# Fitting a nanobody to a DUF1330 domain-containing protein

Let's begin with the surface our binder covers. The target is a DUF1330 domain-containing protein, and the patch is mostly helical, with a little strand and loop. Aromatic rings, alanines and a proline offer nonpolar surface, with charged side chains among them.

Here is the target: MAAYVISEVEVRDIEAMERYRALAAGSIAQYGGRYLVRGGPAETVEGGPPAKTLIIVEFPSMARLREWYASPEYAQALDERWRALDRRLIFVEGAAPA

And here is our starting nanobody: EVQLVESGGGLVQPGGSLRLSCAASGFTISDYIMSWVRQAPGKGLEWVATIWHNDGYIDYVDSVKGRFTISRDNAKKSLYLQMNSLRAEDTAVYYCARIDTSPRGGYYRGQGTLVTVSS

This is the structural model for those sequences.
Amino acid sequence: MAAYVISEVEVRDIEAMERYRALAAGSIAQYGGRYLVRGGPAETVEGGPPAKTLIIVEFPSMARLREWYASPEYAQALDERWRALDRRLIFVEGAAPA
Amino acid sequence: EVQLVESGGGLVQPGGSLRLSCAASGFTISDYIMSWVRQAPGKGLEWVATIWHNDGYIDYVDSVKGRFTISRDNAKKSLYLQMNSLRAEDTAVYYCARIDTSPRGGYYRGQGTLVTVSS
């Protein structure tokens, strides 16, 4: 089953965000990830606070997603992440067939 | 202060075994994602094994599955890698790593311990 990274992002530092995005994208590709949503316009229709920048990445499985997150390749992006942005990061398994 | 100190490396024959230890100080080891990564001569870092803080999930790179076992002991503040059936391609410097998932967290890696698998 596919697995998903959902990131709700507030940018803190634009230059650091640019460095983070480049490093993160490279690591995601190496571990078989694919961007489904990459900061496209979002609207809160019901509930909640105003929409944040959303990133959604699909991985082939939760195992591959976890490998990516723990990888030395992603570690370089993590070094930039806390200067670049604040986020809530969620890992979720995709739906099983009916 | 956070410190990770690896030990237990050495020279071993193919088919042999080693147990690596990583002494952690300055934090509670079960609160973090803990990994082993390795660097073979002239190569980049390769992920080897991880144990997750929240659910204890463990996974390994395919090349070591069935041969290596990651474990942790919170009372002894230690992470371990039991390496069995060692092969020449396992020769590398092995590093213990901590991943902090908090908003200000990051990636922390020790100094490494050398494992040489040779006849």
């Amino acid at each position: 089953m596919a697995a998903y990274v959902i990131s709700e992002v507030e940018v803190r530092d634009i230059e650091a965000m640019e460095r983070y995005r480049a490093l993160a994208a490279g690591s995601i590709a190496q571990y078989g990830g694919r961007y489904l949503v990459r900061g496209g316009p979002a609207e809160t229709v019901e509930g909640g606070p105003p929409a944040k920048t959303l990133i959604i990445v699909e991985f082939p499985s939760m195992a591959r997603l976890r490998e990516w997150y723990a990888s030395p390749e992603y570690a370089q992006a993590l070094d930039e992440r806390w200067r670049a942005l604040d986020r809530r990061l969620i890992f979720v398994e995709g739906a099983a067939p009916a | 202060e956070v410190q990770l100190v690896e030990s237990g490396g050495g020279l071993v024959q193919p088919g042999g075994s080693l147990r690596l230890s990583c002494a952690a100080s300055g934090f509670t080891i079960s609160d973090y994602i803990m990994s082993w990564v390795r660097q073979a001569p002239g190569k980049g870092l390769e992920w080897v094994a991880t144990i997750w803080h929240n659910d204890g999930y463990i996974d390994y790179v395919d090349s070591v599955k069935g041969r290596f076992t990651i474990s942790r002991d919170n009372a002894k503040k230690s992470l371990y890698l039991q390496m069995n059936s060692l092969r020449a391609e396992d020769t590398a410097v092995y590093y213990c790593a901590r991943i902090d998932t908090s908003p200000r967290g990051g990636y922390y890696r020790g100094q490494g311990t050398l494992v040489t698998v040779s006849s």

Numbering runs sequentially along each chain, without any antibody convention. Every structure and binding outcome here is a model's prediction, and experiments might say otherwise.

At the start, the nanobody's CDR1 and CDR2 loops meet the target around Arg66 and Tyr69, CDR3 reaches target Arg81, and the framework rests on target Pro72. Each design makes one swap in the best sequence so far, which I call the reference.

## 1. G105A

Binder Gly105, in CDR3, makes a backbone hydrogen bond to target Arg81. Per the model, binding after G105A drops far below the reference. No reliable bound arrangement emerges. Alanine adds only a methyl group, so the loop may need glycine's small size or backbone freedom.

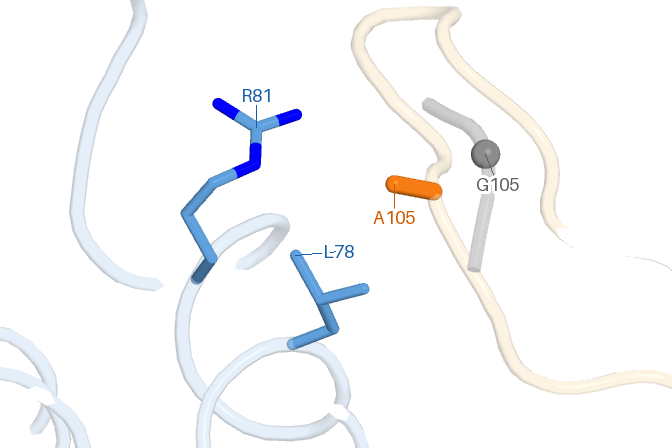
G105A near target Leu78 and Arg81, with the old residue gray, the new one orange and target residues blue. Throughout, dashed lines are the polar contacts of just the one model drawn; only those that persist from model to model count as bonds in the text.

## 2. I33V

In CDR1, binder Ile33 lies against target Tyr69. After I33V, the nanobody is predicted to bind much more loosely. The model cannot place it with confidence. Valine is one carbon shorter, and that reach may be needed to meet the ring.

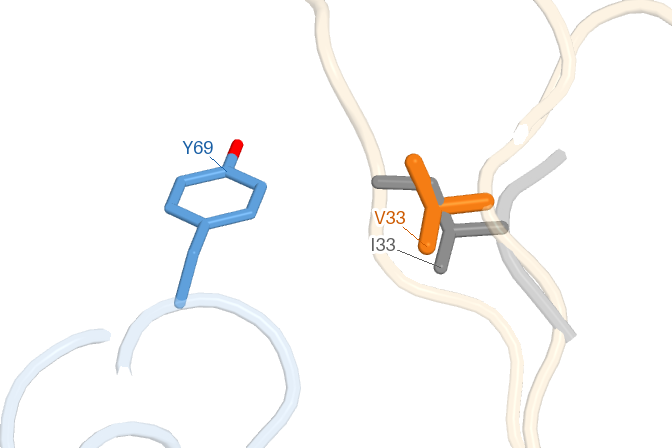
I33V beside target Tyr69.

## 3. W52D

Binder Trp52, in CDR2, nestles against target Arg66, Tyr69 and Phe91. For W52D, computed binding deteriorates sharply versus the reference. The complex becomes uncertain. Aspartate could in principle pair with arginine, but it probably cannot replace the broad surface of an indole ring.

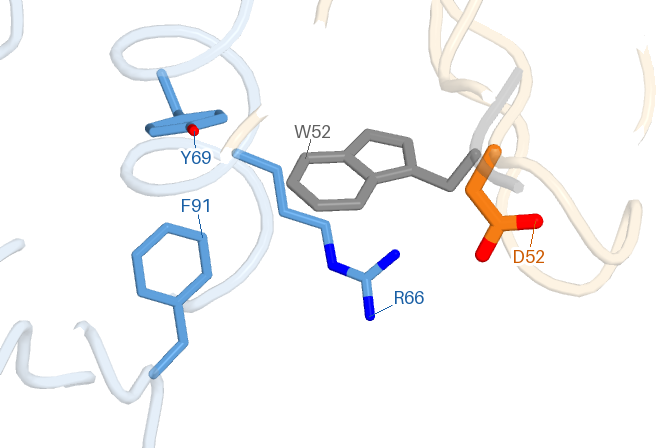
W52D laid onto the reference pose, with target Arg66, Tyr69 and Phe91.

## 4. G105E

Now we put an acid at binder Gly105, whose backbone bonds to target Arg81. The G105E swap badly hurts predicted binding. No dependable pose remains. Since alanine also fares poorly, I suspect crowding or backbone strain, which a complementary charge does not overcome.

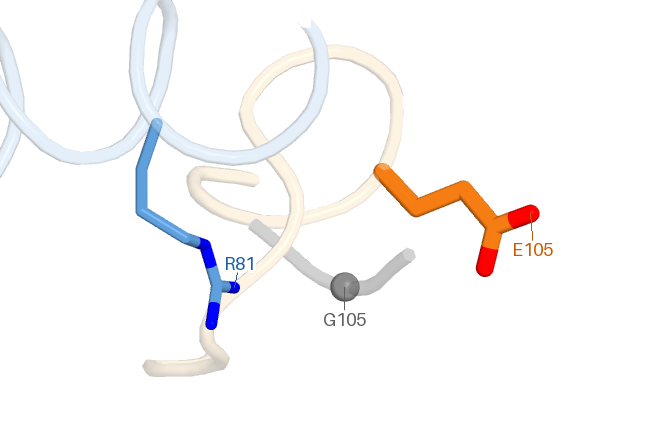
G105E superimposed on the reference pose beside target Arg81.

## 5. Y107I

Binder Tyr107, in CDR3, covers target Ala75. With Y107I, modelled binding comes out much weaker than for the reference. The nanobody's position is unresolved. A flat ring may lie across this small helix residue in a way that shorter, branched isoleucine cannot.

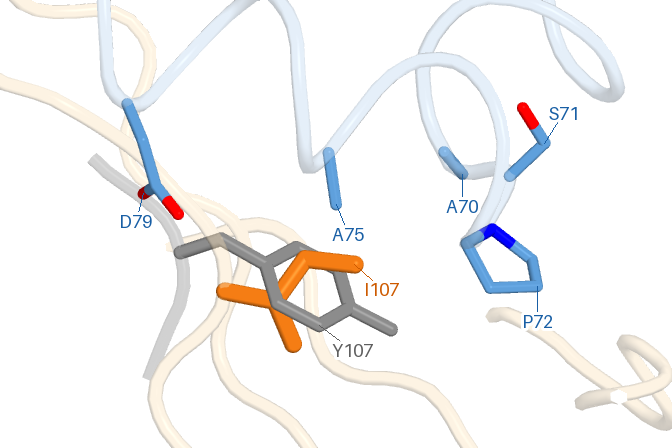
Y107I laid onto the reference pose, with target Ala70, Ser71, Pro72, Ala75 and Asp79.

## 6. Y57W

Back in CDR2, binder Tyr57 leans on target Arg66. Per the model, Y57W moves binding upward, and this design becomes our reference. Tryptophan keeps the arginine contact and also reaches target Ala63. Aromatic faces suit arginine, and the larger ring plausibly buries more of this helix.

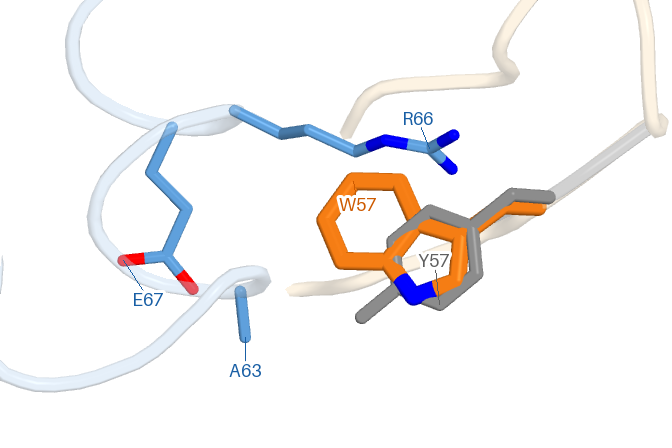
Y57W with target Ala63, Arg66 and Glu67.

## 7. G105A

With Trp57 in the binder, we revisit its Gly105 and the backbone bond to target Arg81. After G105A, the nanobody is expected to bind far more loosely. The alanine holds no lasting contact with the target, which again suggests that this loop accommodates a side chain poorly.

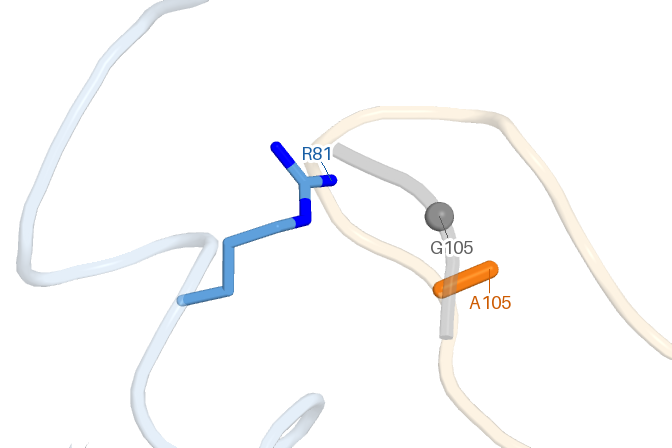
G105A next to target Arg81.

## 8. I33V

We also revisit binder Ile33, the CDR1 neighbor of target Tyr69. For I33V, predicted binding deteriorates steeply against the reference. There is no trustworthy pose to inspect. Apparently the larger ring in CDR2 cannot compensate for trimming this side chain.

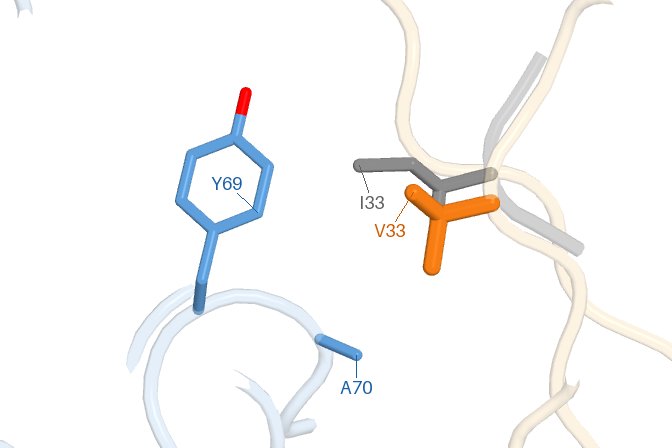
I33V with target Tyr69 and Ala70.

## 9. N54I

Binder Asn54, in CDR2, only grazes target Arg66. The N54I swap is roughly neutral for computed binding, so the reference keeps asparagine. Isoleucine finds no consistent partner on the target. This position probably sits too near the edge for either residue to contribute much.

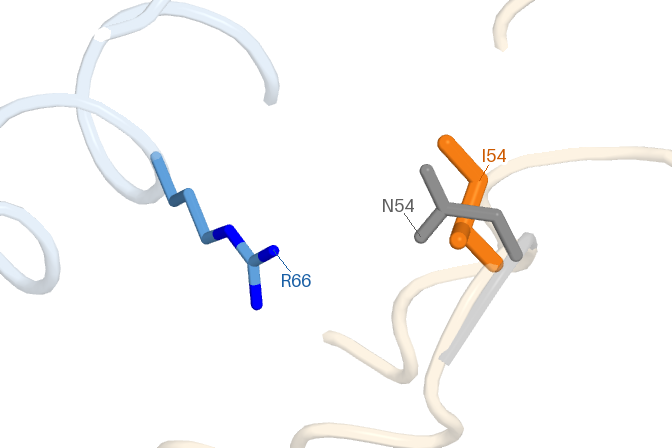
N54I near target Arg66.

## 10. W52A

Next we cut binder Trp52 back to a methyl group, where its ring meets target Arg66, Tyr69 and Phe91. With W52A, predicted binding comes out far weaker than for the reference. The model settles on no convincing complex. Alanine brings no charge, which points to the missing ring as the likely cause.

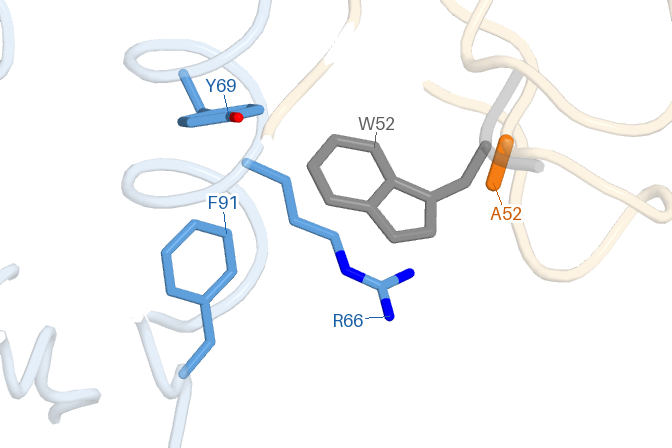
W52A overlaid on the reference pose, with target Arg66, Tyr69 and Phe91.

## 11. W52E

What about glutamate in place of binder Trp52, beside target Arg66, Tyr69 and Phe91? Per the model, W52E sends binding a long way down. Placement is again uncertain. Glutamate reaches farther than aspartate, but a carboxylate presumably remains a poor neighbor for the target's aromatic rings.

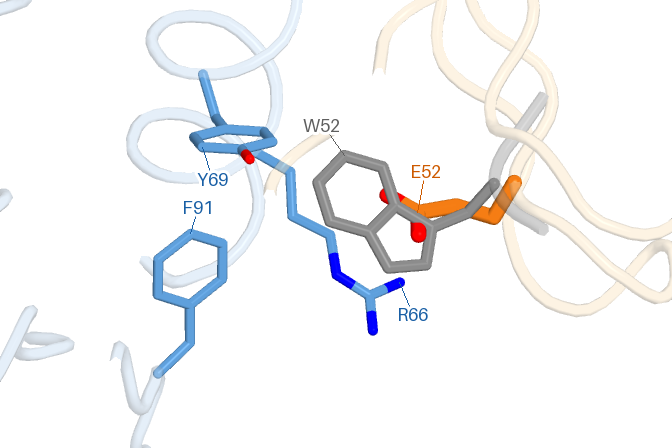
W52E laid onto the reference pose, beside target Arg66, Tyr69 and Phe91.

## 12. G105E

Glutamate returns at binder Gly105, the backbone partner of target Arg81, now with binder Trp57 present. After G105E, the model expects much looser binding. It offers no reliable geometry. Both replacements fare badly in both backgrounds, consistent with a loop shape that depends on glycine.

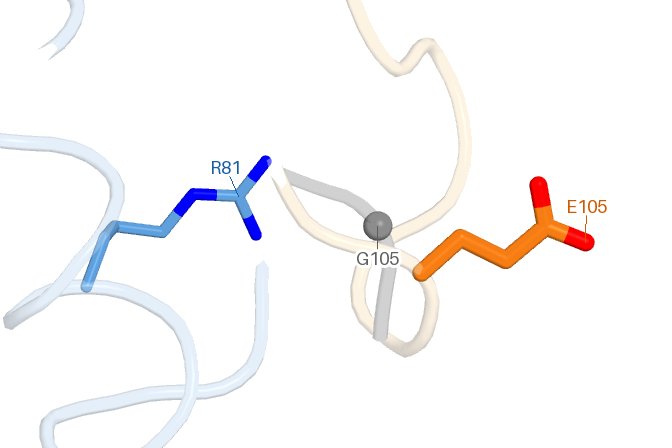
G105E near target Arg81.

## 13. I99L

Binder Ile99, in CDR3, sits against target Tyr69 and Ala70. For I99L, modelled binding deteriorates greatly. Leucine merely brushes target Tyr69 and Leu78. Elsewhere, binder Val37 loses target Pro72, and binder Gly105 loses its bond to target Arg81. These side chains are isomers, so moving one branch seems enough to change how the nanobody sits.

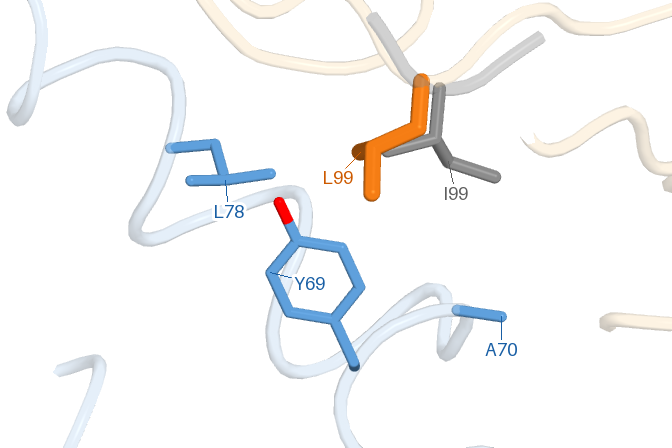
I99L among target Tyr69, Ala70 and Leu78.

## 14. D55S

Binder Asp55, in CDR2, forms a salt bridge with target Arg66. The D55S swap severely hurts predicted binding. No well-defined complex results. Serine is shorter and neutral, so I infer that the charge pair matters, perhaps by holding the arginine against the binder's tryptophans.

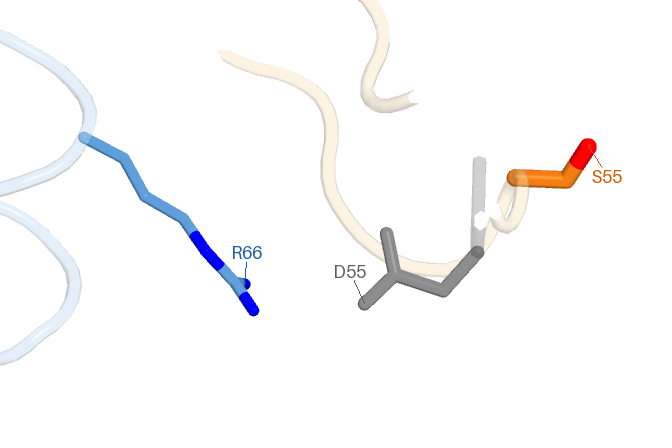
D55S beside target Arg66.

## 15. T101L

Binder Thr101, in CDR3, also rests on target Tyr69. With T101L, computed binding comes out much weaker than for the reference. Leucine only skims that tyrosine, while binder Pro103 gains a backbone hydrogen bond to target Arg81. The bulkier residue may push the loop into a less favorable shape despite the added bond.

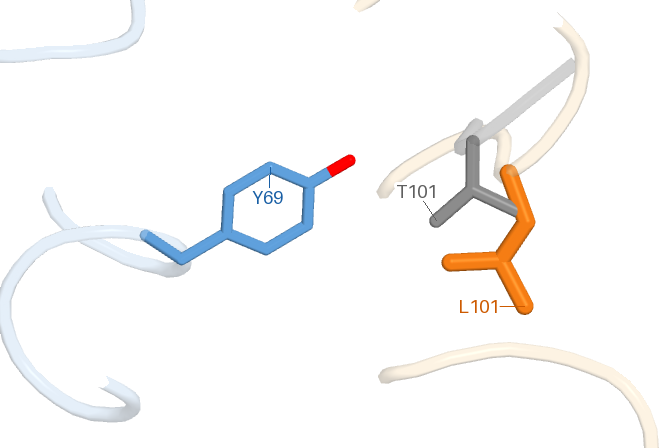
T101L next to target Tyr69.

## 16. T50I

At the start of CDR2, binder Thr50 contacts target Ala70. Per the model, binding rises after T50I, and we carry this swap forward alongside Y57W. Isoleucine touches target Glu67 as well as Ala70, and the binder's framework Trp47 picks up target Tyr31. A larger, nonpolar side chain probably fills this space better while keeping threonine's branching near the backbone.

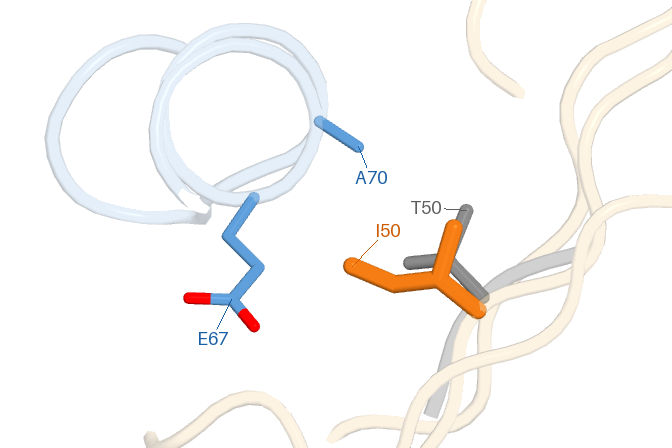
T50I with target Glu67 and Ala70.

## 17. D100R

Binder Asp100, in CDR3, has only a glancing contact with target Arg81. After D100R, the nanobody is predicted to bind more loosely. The new arginine grazes target Tyr69, binder Thr101 loses its packing there, and the backbone bond to target Arg81 passes from binder Gly105 to Pro103. Reversing the charge near a target arginine may rearrange the loop.

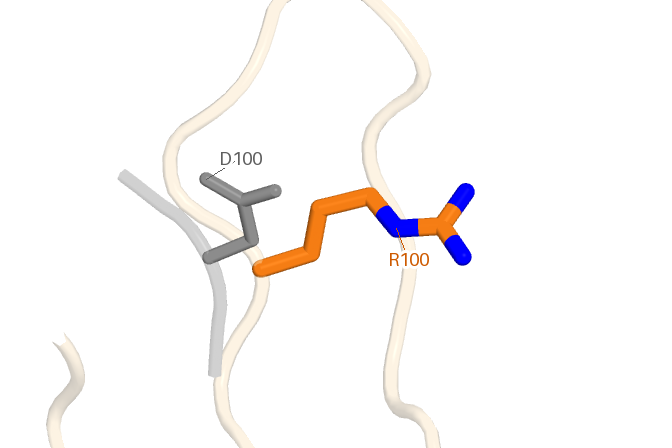
D100R, with no target residue close enough to draw.

## 18. W52Q

Now we try a neutral amide at binder Trp52, against target Arg66, Tyr69 and Phe91. For W52Q, predicted binding deteriorates drastically versus the reference. The bound arrangement is left in doubt. Small, acidic and neutral polar replacements all fare alike, suggesting that this site needs a large aromatic surface.

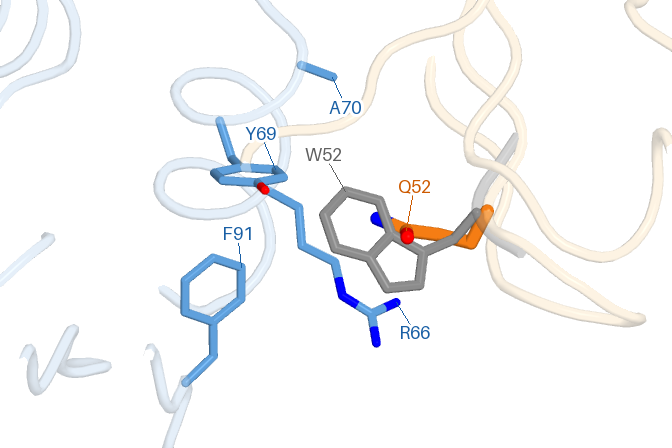
W52Q superimposed on the reference pose, with target Arg66, Tyr69, Ala70 and Phe91.

## 19. M34D

Binder Met34, in CDR1, makes no persistent contact with the target. The M34D swap helps predicted binding, and it joins the reference. Aspartate makes no lasting contact either, while binder Thr101 loses target Tyr69 and binder Gly105 loses its bond to target Arg81. The contacts don't explain this gain. This position usually points into a nanobody's core, so a charge here could carry a folding cost.

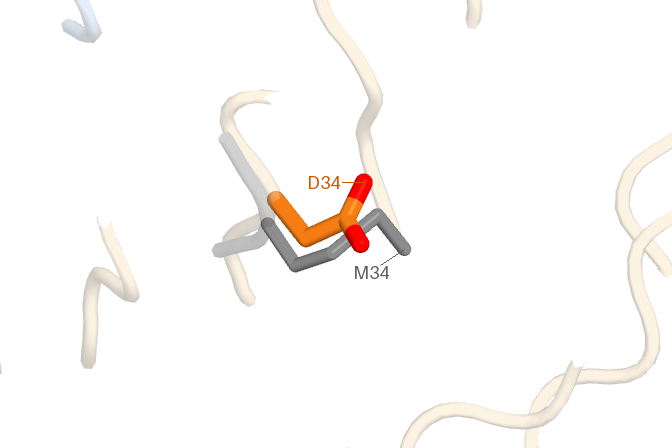
M34D, with no target residue near enough to show.

## What this target wants

Our best design is M34D/T50I/Y57W, predicted to bind far better than the start, with a confidently modelled interface.

Its sequence is: EVQLVESGGGLVQPGGSLRLSCAASGFTISDYIDSWVRQAPGKGLEWVAIIWHNDGWIDYVDSVKGRFTISRDNAKKSLYLQMNSLRAEDTAVYYCARIDTSPRGGYYRGQGTLVTVSS

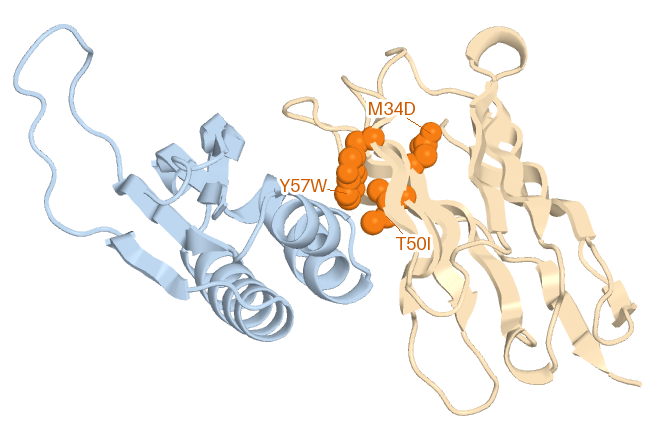
The whole final complex, with the target pale blue, the binder pale orange and the side chains of M34D/T50I/Y57W as orange spheres.

So what should you take home? Around target Arg66, the predictions favor large aromatic rings together with an acid. Binder Trp52 spans target Arg66, Tyr69 and Phe91, binder Trp57 extends to target Ala63, and binder Asp55 supplies the salt bridge.

Around target Tyr69 and Ala70, they favor closely fitted nonpolar side chains, with isoleucine at binder positions 33, 50 and 99. Ile99 ends up against target Tyr69 and Leu78. Over target Ala75, they prefer binder Tyr107 to isoleucine. The binder's framework Val37, Leu45 and Trp47 cover target Pro72, although no swap tests them. They also favor glycine at binder position 105, possibly for loop shape, since the best design does without its hydrogen bond.

To follow these predictions, avoid stripping the rings from binder positions 52 and 107, removing the acid at 55, shortening Ile33 or rebranching Ile99. In CDR3, avoid arginine at 100, leucine at 101 and a side chain at 105. And treat binder Asp34 as a computed gain whose cause remains unknown.